# Substitutions in an antibody Fv against a DUF4140 domain-containing protein

The target is a DUF4140 domain-containing protein from Actinomycetes: MNARRHRPALGIVELAVDPSDVDRETYPVRMRLTRPLTPYEVDGLAVSEPGLRSEGDAIVLPHARLDDVAREVDQWTARLERVQARAHELEGETWMADERRLAEQGRHGSHLRSQQVDDRGLH

The starting Fv, with each chain numbered sequentially: VH: QVQLQESGPGLVKPSETLSLTCTVSGFSLKFRLWHWVRQAPGKGLEWLGVIFSSGKTYYNTPFTSRLTISVDTSKNQFSLKLSSVTAADTAVYYCAREYRAGIVHWGQGTLVTVSS VL: EIVLTQSPDFQSVTPKEKVTITCRASQSVSTNLHWYQQKPDQSPKLLIKHASTLVSGIPSRFSGSGSGTDFTLTINSLEAEDAATYYCQQGSNNPNTFGQGTKLEIK

The two are predicted to dock like this:
């Protein structure tokens, strides 16, 4: 049985900035996560937060301020939960599409049976 | 086809609890985001809250002490309870599903009137 | 909390005209801004997601633009069936919020 529904929750474990950037009005802020995003979670991020990207185990906010991001950690936690929900939707849709493809391949034999059933109607 | 249908009493007395159920067909409640939104007569849309598949809820600020959103996955239903209602809670109540981005699937809405 | 302010509140419009509705957020929502149409006695319908992405099945005369705090919904050639109330919504911050609505009526 596939256990992909039991992934650890995403969370924010630290916020990091390049010290050489902090004199600017805005700068990149890295939100380091409890774990790297899965491939579906990368796609989920693109759906939920277009324009952000992951790098390793972090999400980069390219034009932010450290103190602003720190004040909004609860909102970012909710947004990450939304990213996980989107990832799960995308993963489930991929799974259902694969199941339909396999079911259509299995119906090949039923076409042959349908031809035999209509023999009395032939002209 | 995703279908959402609100159900519950259309009339609730002041100070009592308004209770609504959303029955969902076509998709499991697991792994989805489910919203409640209301609209007072002649007024705009007012977001009430959301429940995540994890069971985590977020409520609009004025409602945090009165509102409970819950899910029953065995019945494929999620519900709303709003306690201590007044005439100001008279509205059409919508249940809705957030999908990919935005709130995509909406129930037809049910009018709840708070009156003696 | 993020307040969304729409403009105008009402607009009386002639068919085939271009119509522009604005939504201003009290703080940046990046592109996490969605547009809905609501006709009388109907549920809201999602038109535009993430500021500019047209939802499947929505006529191409609808478009959206903007980022940050300033967003626009455009109807390039208004049809009579477009008479409705339009709402913007941000859903990434809690609480989620809607604009107050813009009602379009046909002259």
């Amino acid at each position: 049985m596939n256990a992909r529904r039991h992934r650890p929750a995403l969370g924010i474990v630290e916020l990091a900035v390049d010290p050489s950037d902090v004199d600017r009005e805005t700068y990149p802020v890295r939100m380091r996560l409890t774990r790297p995003l899965t491939p579906y979670e990368v796609d989920g991020l693109a759906v939920s937060e277009p324009g952000l990207r992951s790098e390793g185990d972090a999400i980069v906010l390219p034009h932010a301020r450290l103190d602003d991001v720190a004040r909004e950690v609860d909102q970012w936690t909710a947004r990450l939960e939304r990213v996980q929900a989107r990832a799960h939707e995308l993963e489930g849709e991929t799974w259902m599409a694969d199941e339909r493809r396999l079911a259509e391949q299995g119906r090949h034999g039923s076409h042959l049976r349908s031809q035999q059933v209509d023999d009395r109607g032939l002209h | 086809q995703v279908q959402l249908q609100e159900s519950g009493p259309g009339l609730v007395k002041p100070s009592e609890t308004l209770s609504l159920t959303c029955t969902v067909s076509g998709f499991s409640l697991k792994f989805r985001l489910w919203h409640w939104v209301r609209q007072a007569p002649g007024k705009g849309l007012e977001w009430l809250g959301v429940i995540f598949s994890s069971g985590k809820t977020y409520y609009n600020t004025p409602f945090t002490s009165r509102l409970t959103i819950s899910v029953d996955t065995s019945k494929n239903q999620f519900s709303l309870k709003l306690s201590s209602v007044t005439a100001a809670d008279t509205a059409v109540y919508y249940c809705a599903r957030e999908y990919r981005a935005g709130i995509v699937h909406w129930g037809q809405g049910t009018l709840v009137t708070v009156s003696s | 909390e993020i307040v969304l302010t729409q403009s105008p509140d009402f607009q009386s419009v002639t068919p085939k005209e271009k119509v522009t509705i604005t939504c201003r957020a009290s703080q940046s929502v990046s592109t996490n801004l969605h547009w809905y149409q609501q006709k009388p006695d109907q549920s809201p319908k999602l038109l535009i997601k993430h500021a500019s992405t047209l939802v499947s099945g929505i006529p191409s005369r609808f478009s959206g633009s903007g980022s940050g705090t300033d967003f626009t919904l455009t109807i390039n050639s208004l049809e009579a069936e477009d008479a409705a109330t339009y709402y913007c919504q941000q859903g990434s911050n809690n609480p989620n919020t809607f604009g107050q609505g813009t009602k379009l009526e046909i002259k």

Every structure and outcome here reflects how a predictive model sees the interface, and none is a laboratory measurement.

Mutant 1. The starting Fv is the first template, and the change is light-chain N96F, in CDR-L3, where Asn96 only grazes target Arg82. The modelled interaction gets stronger. Phe96 packs against Arg82, although heavy-chain Glu98 stops doing so and heavy-chain Arg100 loses its backbone hydrogen bond to target Glu89. The ring may help by covering more of the arginine's long side chain. This mutant becomes the template.

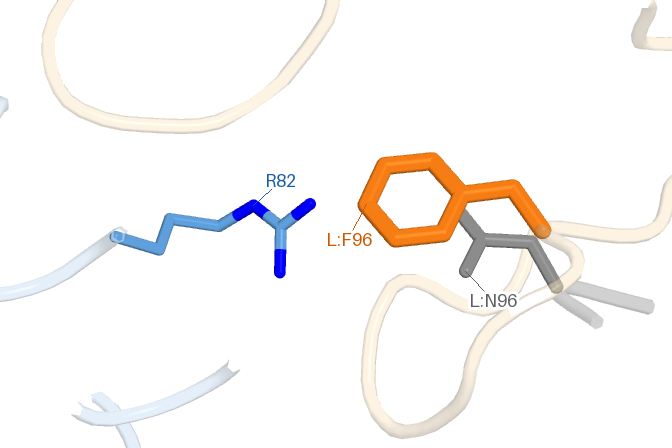
Light-chain N96F beside target Arg82, with the old side chain in gray, the new one in orange and the target residue in blue. Dashes in these pictures mark polar contacts in a single prediction; some don't hold up in repeat predictions, and the text doesn't count them.

Mutant 2. Heavy-chain L33F and R100K are made together. Leu33, in CDR-H1, rests on target Ala85, while Arg100, in CDR-H3, forms a backbone hydrogen bond to target Arg86 and a salt bridge with Glu93. The mutant scores below the template and is set aside. In a shifted pose, Phe33 covers target Arg82, Ala85 and Arg86, and Lys100 keeps the backbone bond but not the bridge. Heavy-chain Tyr99 loses its packing on target Glu89 and its hydrogen bond to Glu93, while CDR-H1 gains contacts with those glutamates. Either change could have unsettled CDR-H3.

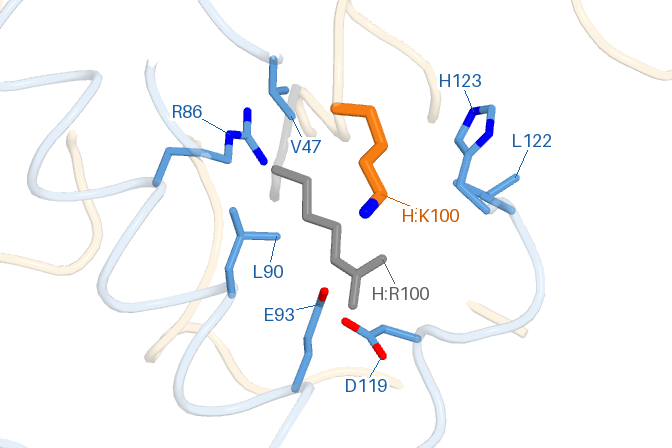
Heavy-chain R100K, with target residues including Arg86, Leu90 and Glu93.

Mutant 3. Heavy-chain K30S, in CDR-H1, is paired with light-chain G91E, in CDR-L3. Neither old residue has a steady contact with the target in the template. The calculation favors the pair, and both changes are carried forward. Ser30 still makes no lasting contact, but Glu91 forms a salt bridge with target Arg86. That charge pairing is the likelier source of the gain, though neither change is tested alone.

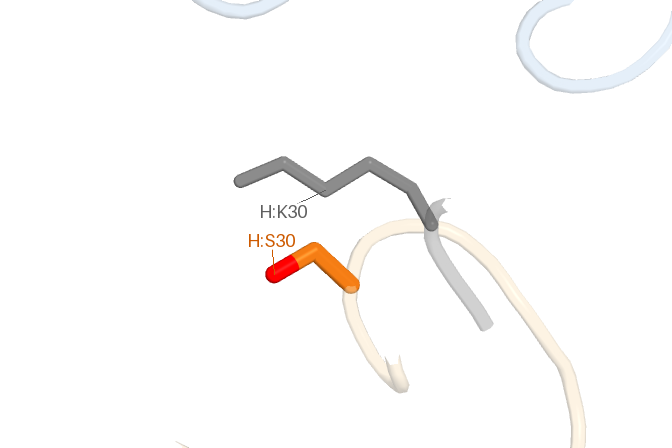
Heavy-chain K30S, with the old binder laid onto the new pose and no target residue near enough to draw.

Mutant 4. The changes are heavy-chain F31Y and light-chain N94T. Phe31, in CDR-H1, lies against target His88, and Asn94, in CDR-L3, makes a backbone hydrogen bond to target Gln75. The combination is computed to be unfavorable, so the template stands. Both contacts survive, and hydrogen bonds appear from light-chain Thr94, Asn32 and the Glu91 backbone to target Gln75, Glu49 and Arg82, respectively. Heavy-chain Arg100, however, loses its backbone bond to target Arg86. These contacts do not readily explain the decline.

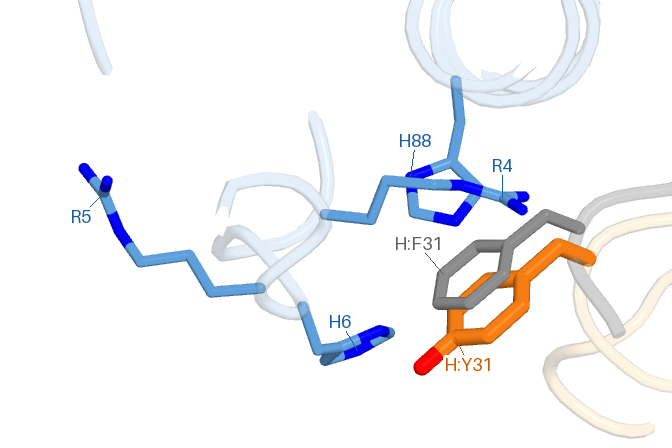
Heavy-chain F31Y, with target Arg4, Arg5, His6 and His88.

Mutant 5. Light-chain N94D alone puts an acid in place of the amide at the position whose backbone bonds to target Gln75. The modelled interaction gets weaker, and Asn94 is retained. Asp94 preserves the backbone bond and adds a salt bridge with target Arg82. The bridge may not repay the cost of stripping water from a carboxylate.

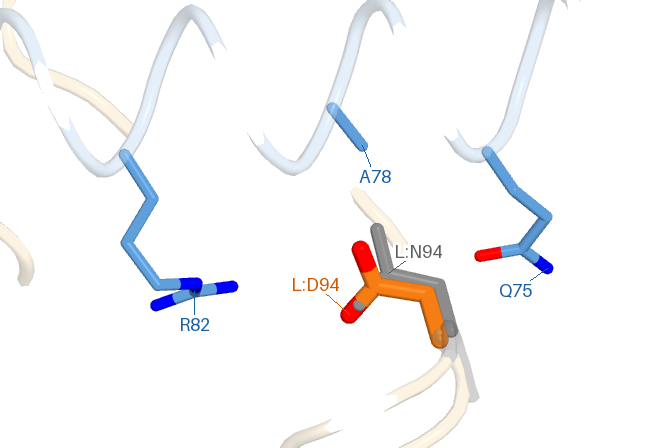
Light-chain N94D, with target Gln75, Ala78 and Arg82.

Mutant 6. Heavy-chain R97L replaces a CDR-H3 arginine that forms a salt bridge with target Glu89. The change is predicted to be deleterious and is not kept. Leu97 finds no stable partner on the target, and the pose moves. A shorter, uncharged side chain cannot make the ion pair, which probably helps to position the Fv on the target helix.

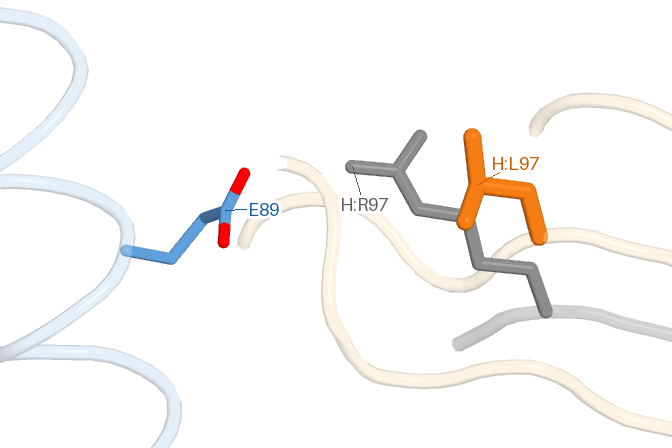
Heavy-chain R97L, with target Glu89.

Mutant 7. Heavy-chain F31S and Y99N exchange aromatic residues for small polar ones. Phe31 contacts target His88, while Tyr99, in CDR-H3, lies across target Glu89 and Glu93 and hydrogen-bonds to the latter. This mutant is disfavored by the calculation, leaving the template as it is. Ser31 merely brushes target Glu89, Asn99 hardly reaches target Arg86 and Glu89, and heavy-chain Arg100 loses its backbone bond to Arg86. Lost aromatic packing is a plausible cause, but the share of each ring is unknown.

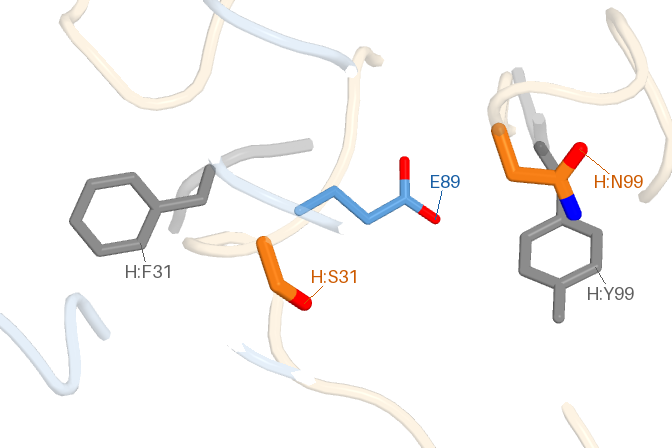
Heavy-chain F31S and Y99N near target Glu89, with the old binder laid onto the new pose.

Mutant 8. Heavy-chain R32G and light-chain N93G introduce glycine into CDR-H1 and CDR-L3. Arg32 has a salt bridge with target Glu89, and Asn93 packs against target Gln75 and hydrogen-bonds to Arg79. The mutant scores above the template and replaces it. The glycines themselves scarcely meet the target, but heavy-chain Phe27, Leu33 and Ser54 now pack against target Glu89, Arg86 and His6, respectively. Glycine's small size and backbone freedom may let neighboring residues settle closer, although the effect cannot be assigned to either change.

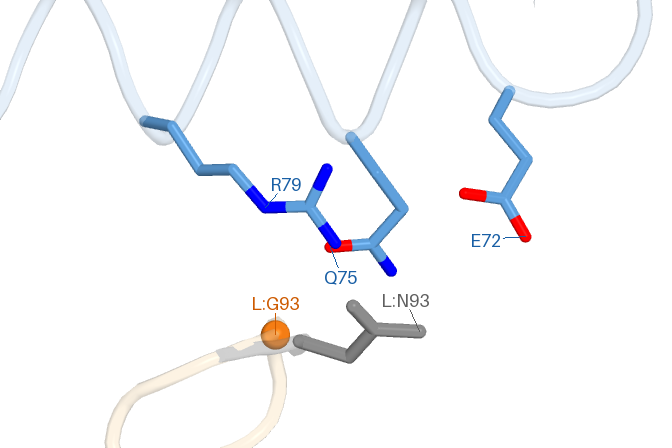
Light-chain N93G, with target Glu72, Gln75 and Arg79.

Mutant 9. Light-chain E91R reverses the charge of a residue that forms a salt bridge with target Arg86. The modelled interaction gets much weaker, and Glu91 stays. No reliable pose emerges, so new contacts cannot be described. A long, positive side chain near target Arg82 and Arg86 would presumably bring repulsion and crowding in place of the ion pair.

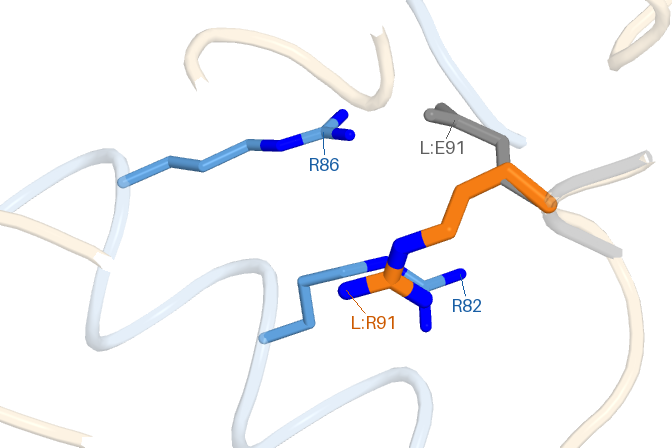
Light-chain E91R laid onto the template's pose, with target Arg82 and Arg86.

Mutant 10. Light-chain S92T and F96Q both fall in CDR-L3, where Ser92 makes a backbone hydrogen bond to target Arg79 and Phe96 rests on target Arg82. The pair is predicted to be roughly neutral, and the template is unchanged. Thr92 keeps the bond, as suits a main-chain contact. Gln96 only skims Arg82, and packing is lost between heavy-chain Ser54 and target His6 and between light-chain His50 and target Val47. The contacts leave it unclear why this costs so little, but a ring at position 96 seems dispensable, at least alongside Thr92.

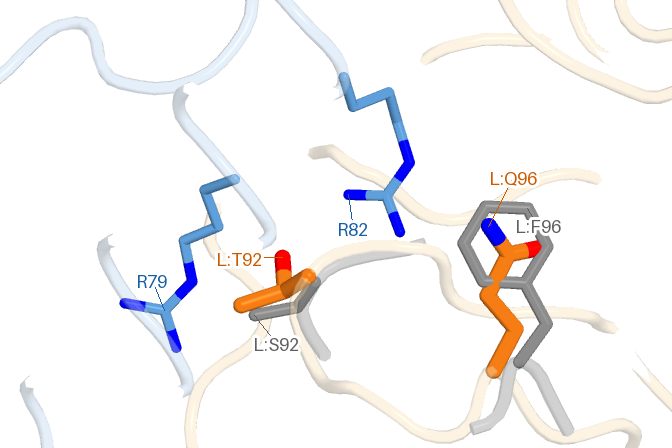
Light-chain S92T and F96Q, with target Arg79 and Arg82.

Mutant 11. Heavy-chain F31H is combined with light-chain S30F. In the present template, Phe31 nestles among target Ala3, Arg4, His88, Glu89 and Gly92, whereas Ser30, in CDR-L1, just grazes target Pro50. The mutant scores far below the template and is dropped. His31 packs only against target Met1 and Glu89, and Phe30 has a glancing contact with target Glu49. The smaller, more polar histidine probably fills the phenylalanine's site poorly, though the added bulk in CDR-L1 may also contribute.

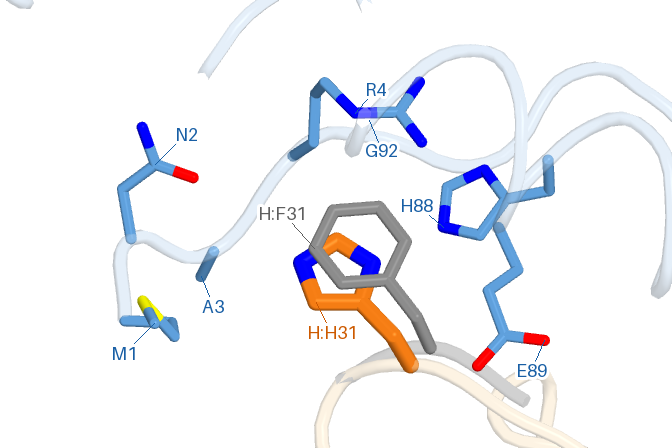
Heavy-chain F31H, with target residues including Met1, Ala3, Arg4, His88, Glu89 and Gly92.

Mutant 12. Heavy-chain S53K and K56R alter CDR-H2, where Ser53 makes a backbone hydrogen bond to target His6 and Lys56 leans on target Glu81. The calculation disfavors the pair, so neither is adopted. Lys53 hydrogen-bonds to target His88, Arg56 adds a salt bridge with Glu81, and other heavy-chain residues gain contacts with target Arg82 and Glu89. However, the packing that heavy-chain Phe27, Leu33 and Ser54 acquire in mutant 8 disappears. It may be worth more than the largely polar contacts that replace it.

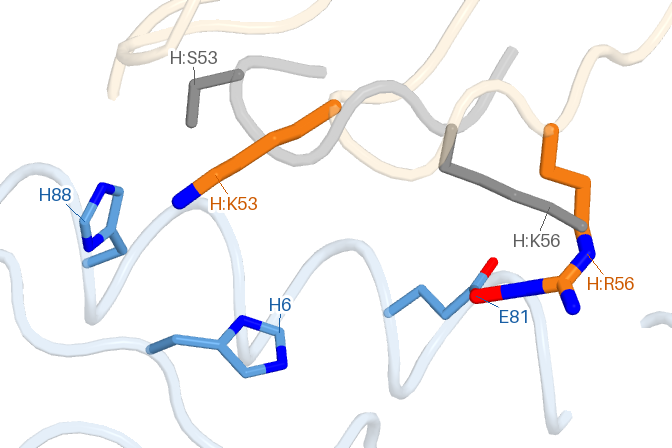
Heavy-chain S53K and K56R, with target His6, Glu81 and His88.

Mutant 13. Heavy-chain E98T accompanies light-chain H50I. Glu98, in CDR-H3, forms a salt bridge with target Arg86, and His50, in CDR-L2, sits against target Val47. Together the changes are computed to be highly unfavorable, and the template is retained. The pose is too uncertain for contacts to be read. Removing an acidic partner of Arg86 is a likely cause, in keeping with mutant 9, but an effect of Ile50 cannot be excluded.

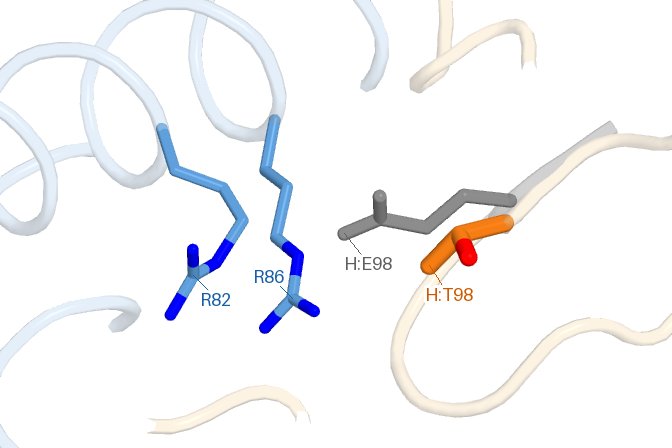
Heavy-chain E98T laid onto the template's pose, with target Arg82 and Arg86.

Mutant 14. Heavy-chain Y58E is made with light-chain H50G. Tyr58, in CDR-H2, packs against target Ala78 and hydrogen-bonds to Glu81, while His50 contacts target Val47. The pair is predicted to be strongly deleterious and is not carried forward. Glu58 forms a salt bridge with target Arg82 but lies close to the like charge of Glu81. Gly50 has no steady contact, and heavy-chain Leu33 and Arg100 lose their packing on target Arg86 and Leu90, respectively. Repulsion and lost packing could both matter. Mutants 13 and 14 both remove His50, so its own contribution remains unresolved.

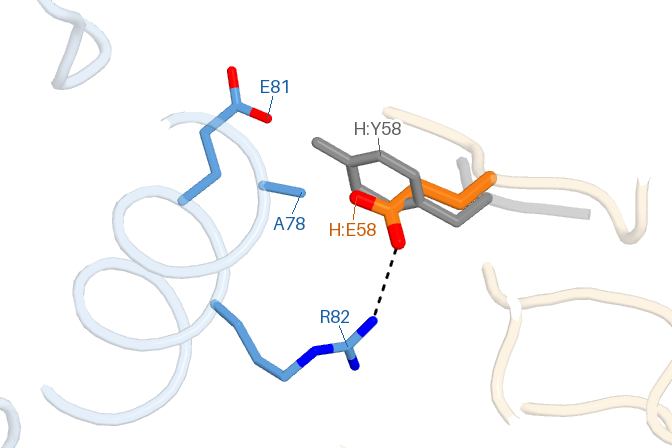
Heavy-chain Y58E, with target Ala78, Glu81 and Arg82.

The best design of the series is mutant 8, which carries heavy-chain K30S and R32G and light-chain G91E, N93G and N96F. It scores far above the starting Fv, and its interface is predicted with confidence.

Its sequence is: VH: QVQLQESGPGLVKPSETLSLTCTVSGFSLSFGLWHWVRQAPGKGLEWLGVIFSSGKTYYNTPFTSRLTISVDTSKNQFSLKLSSVTAADTAVYYCAREYRAGIVHWGQGTLVTVSS VL: EIVLTQSPDFQSVTPKEKVTITCRASQSVSTNLHWYQQKPDQSPKLLIKHASTLVSGIPSRFSGSGSGTDFTLTINSLEAEDAATYYCQQESGNPFTFGQGTKLEIK

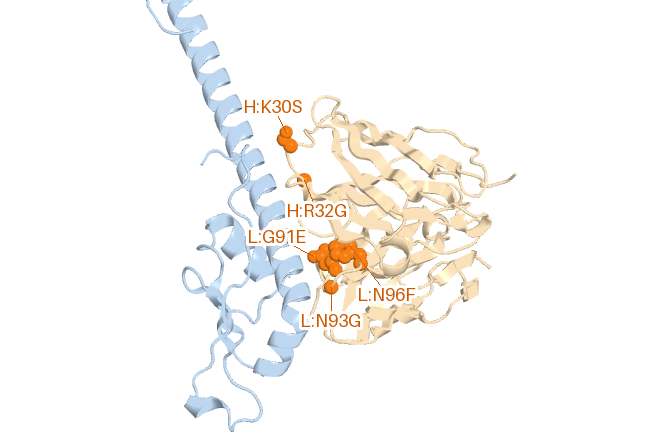
The whole final complex, with the target in pale blue, the binder in pale orange and the side chains that differ from the start as orange spheres.

The predictions favor a binder that complements the charged helical face of the target from Gln75 to Glu93. Acids at heavy-chain 98 and light-chain 91 pair with target Arg86, and arginines at heavy-chain 97 and 100 pair with target Glu89 and Glu93. Aromatic side chains supply much of the packing: heavy-chain Phe31 between the helix and the target's N-terminal segment, heavy-chain Phe52 and Tyr58 around target Glu81, and heavy-chain Tyr99 over target Glu89 and Glu93. Phenylalanine is preferred to asparagine at light-chain 96, although glutamine is tolerated together with S92T. Glycines at heavy-chain 32 and light-chain 93 are favored as a pair, and light-chain His50 and Asn94 are best left in place on the present evidence.

The calculation disfavors arginine at light-chain 91, leucine at heavy-chain 97, and combinations that make the heavy-chain aromatics smaller or more polar or that set an acid beside target Glu81. An extra hydrogen bond or salt bridge is not enough to predict a stronger interaction, particularly when existing packing is lost along with it.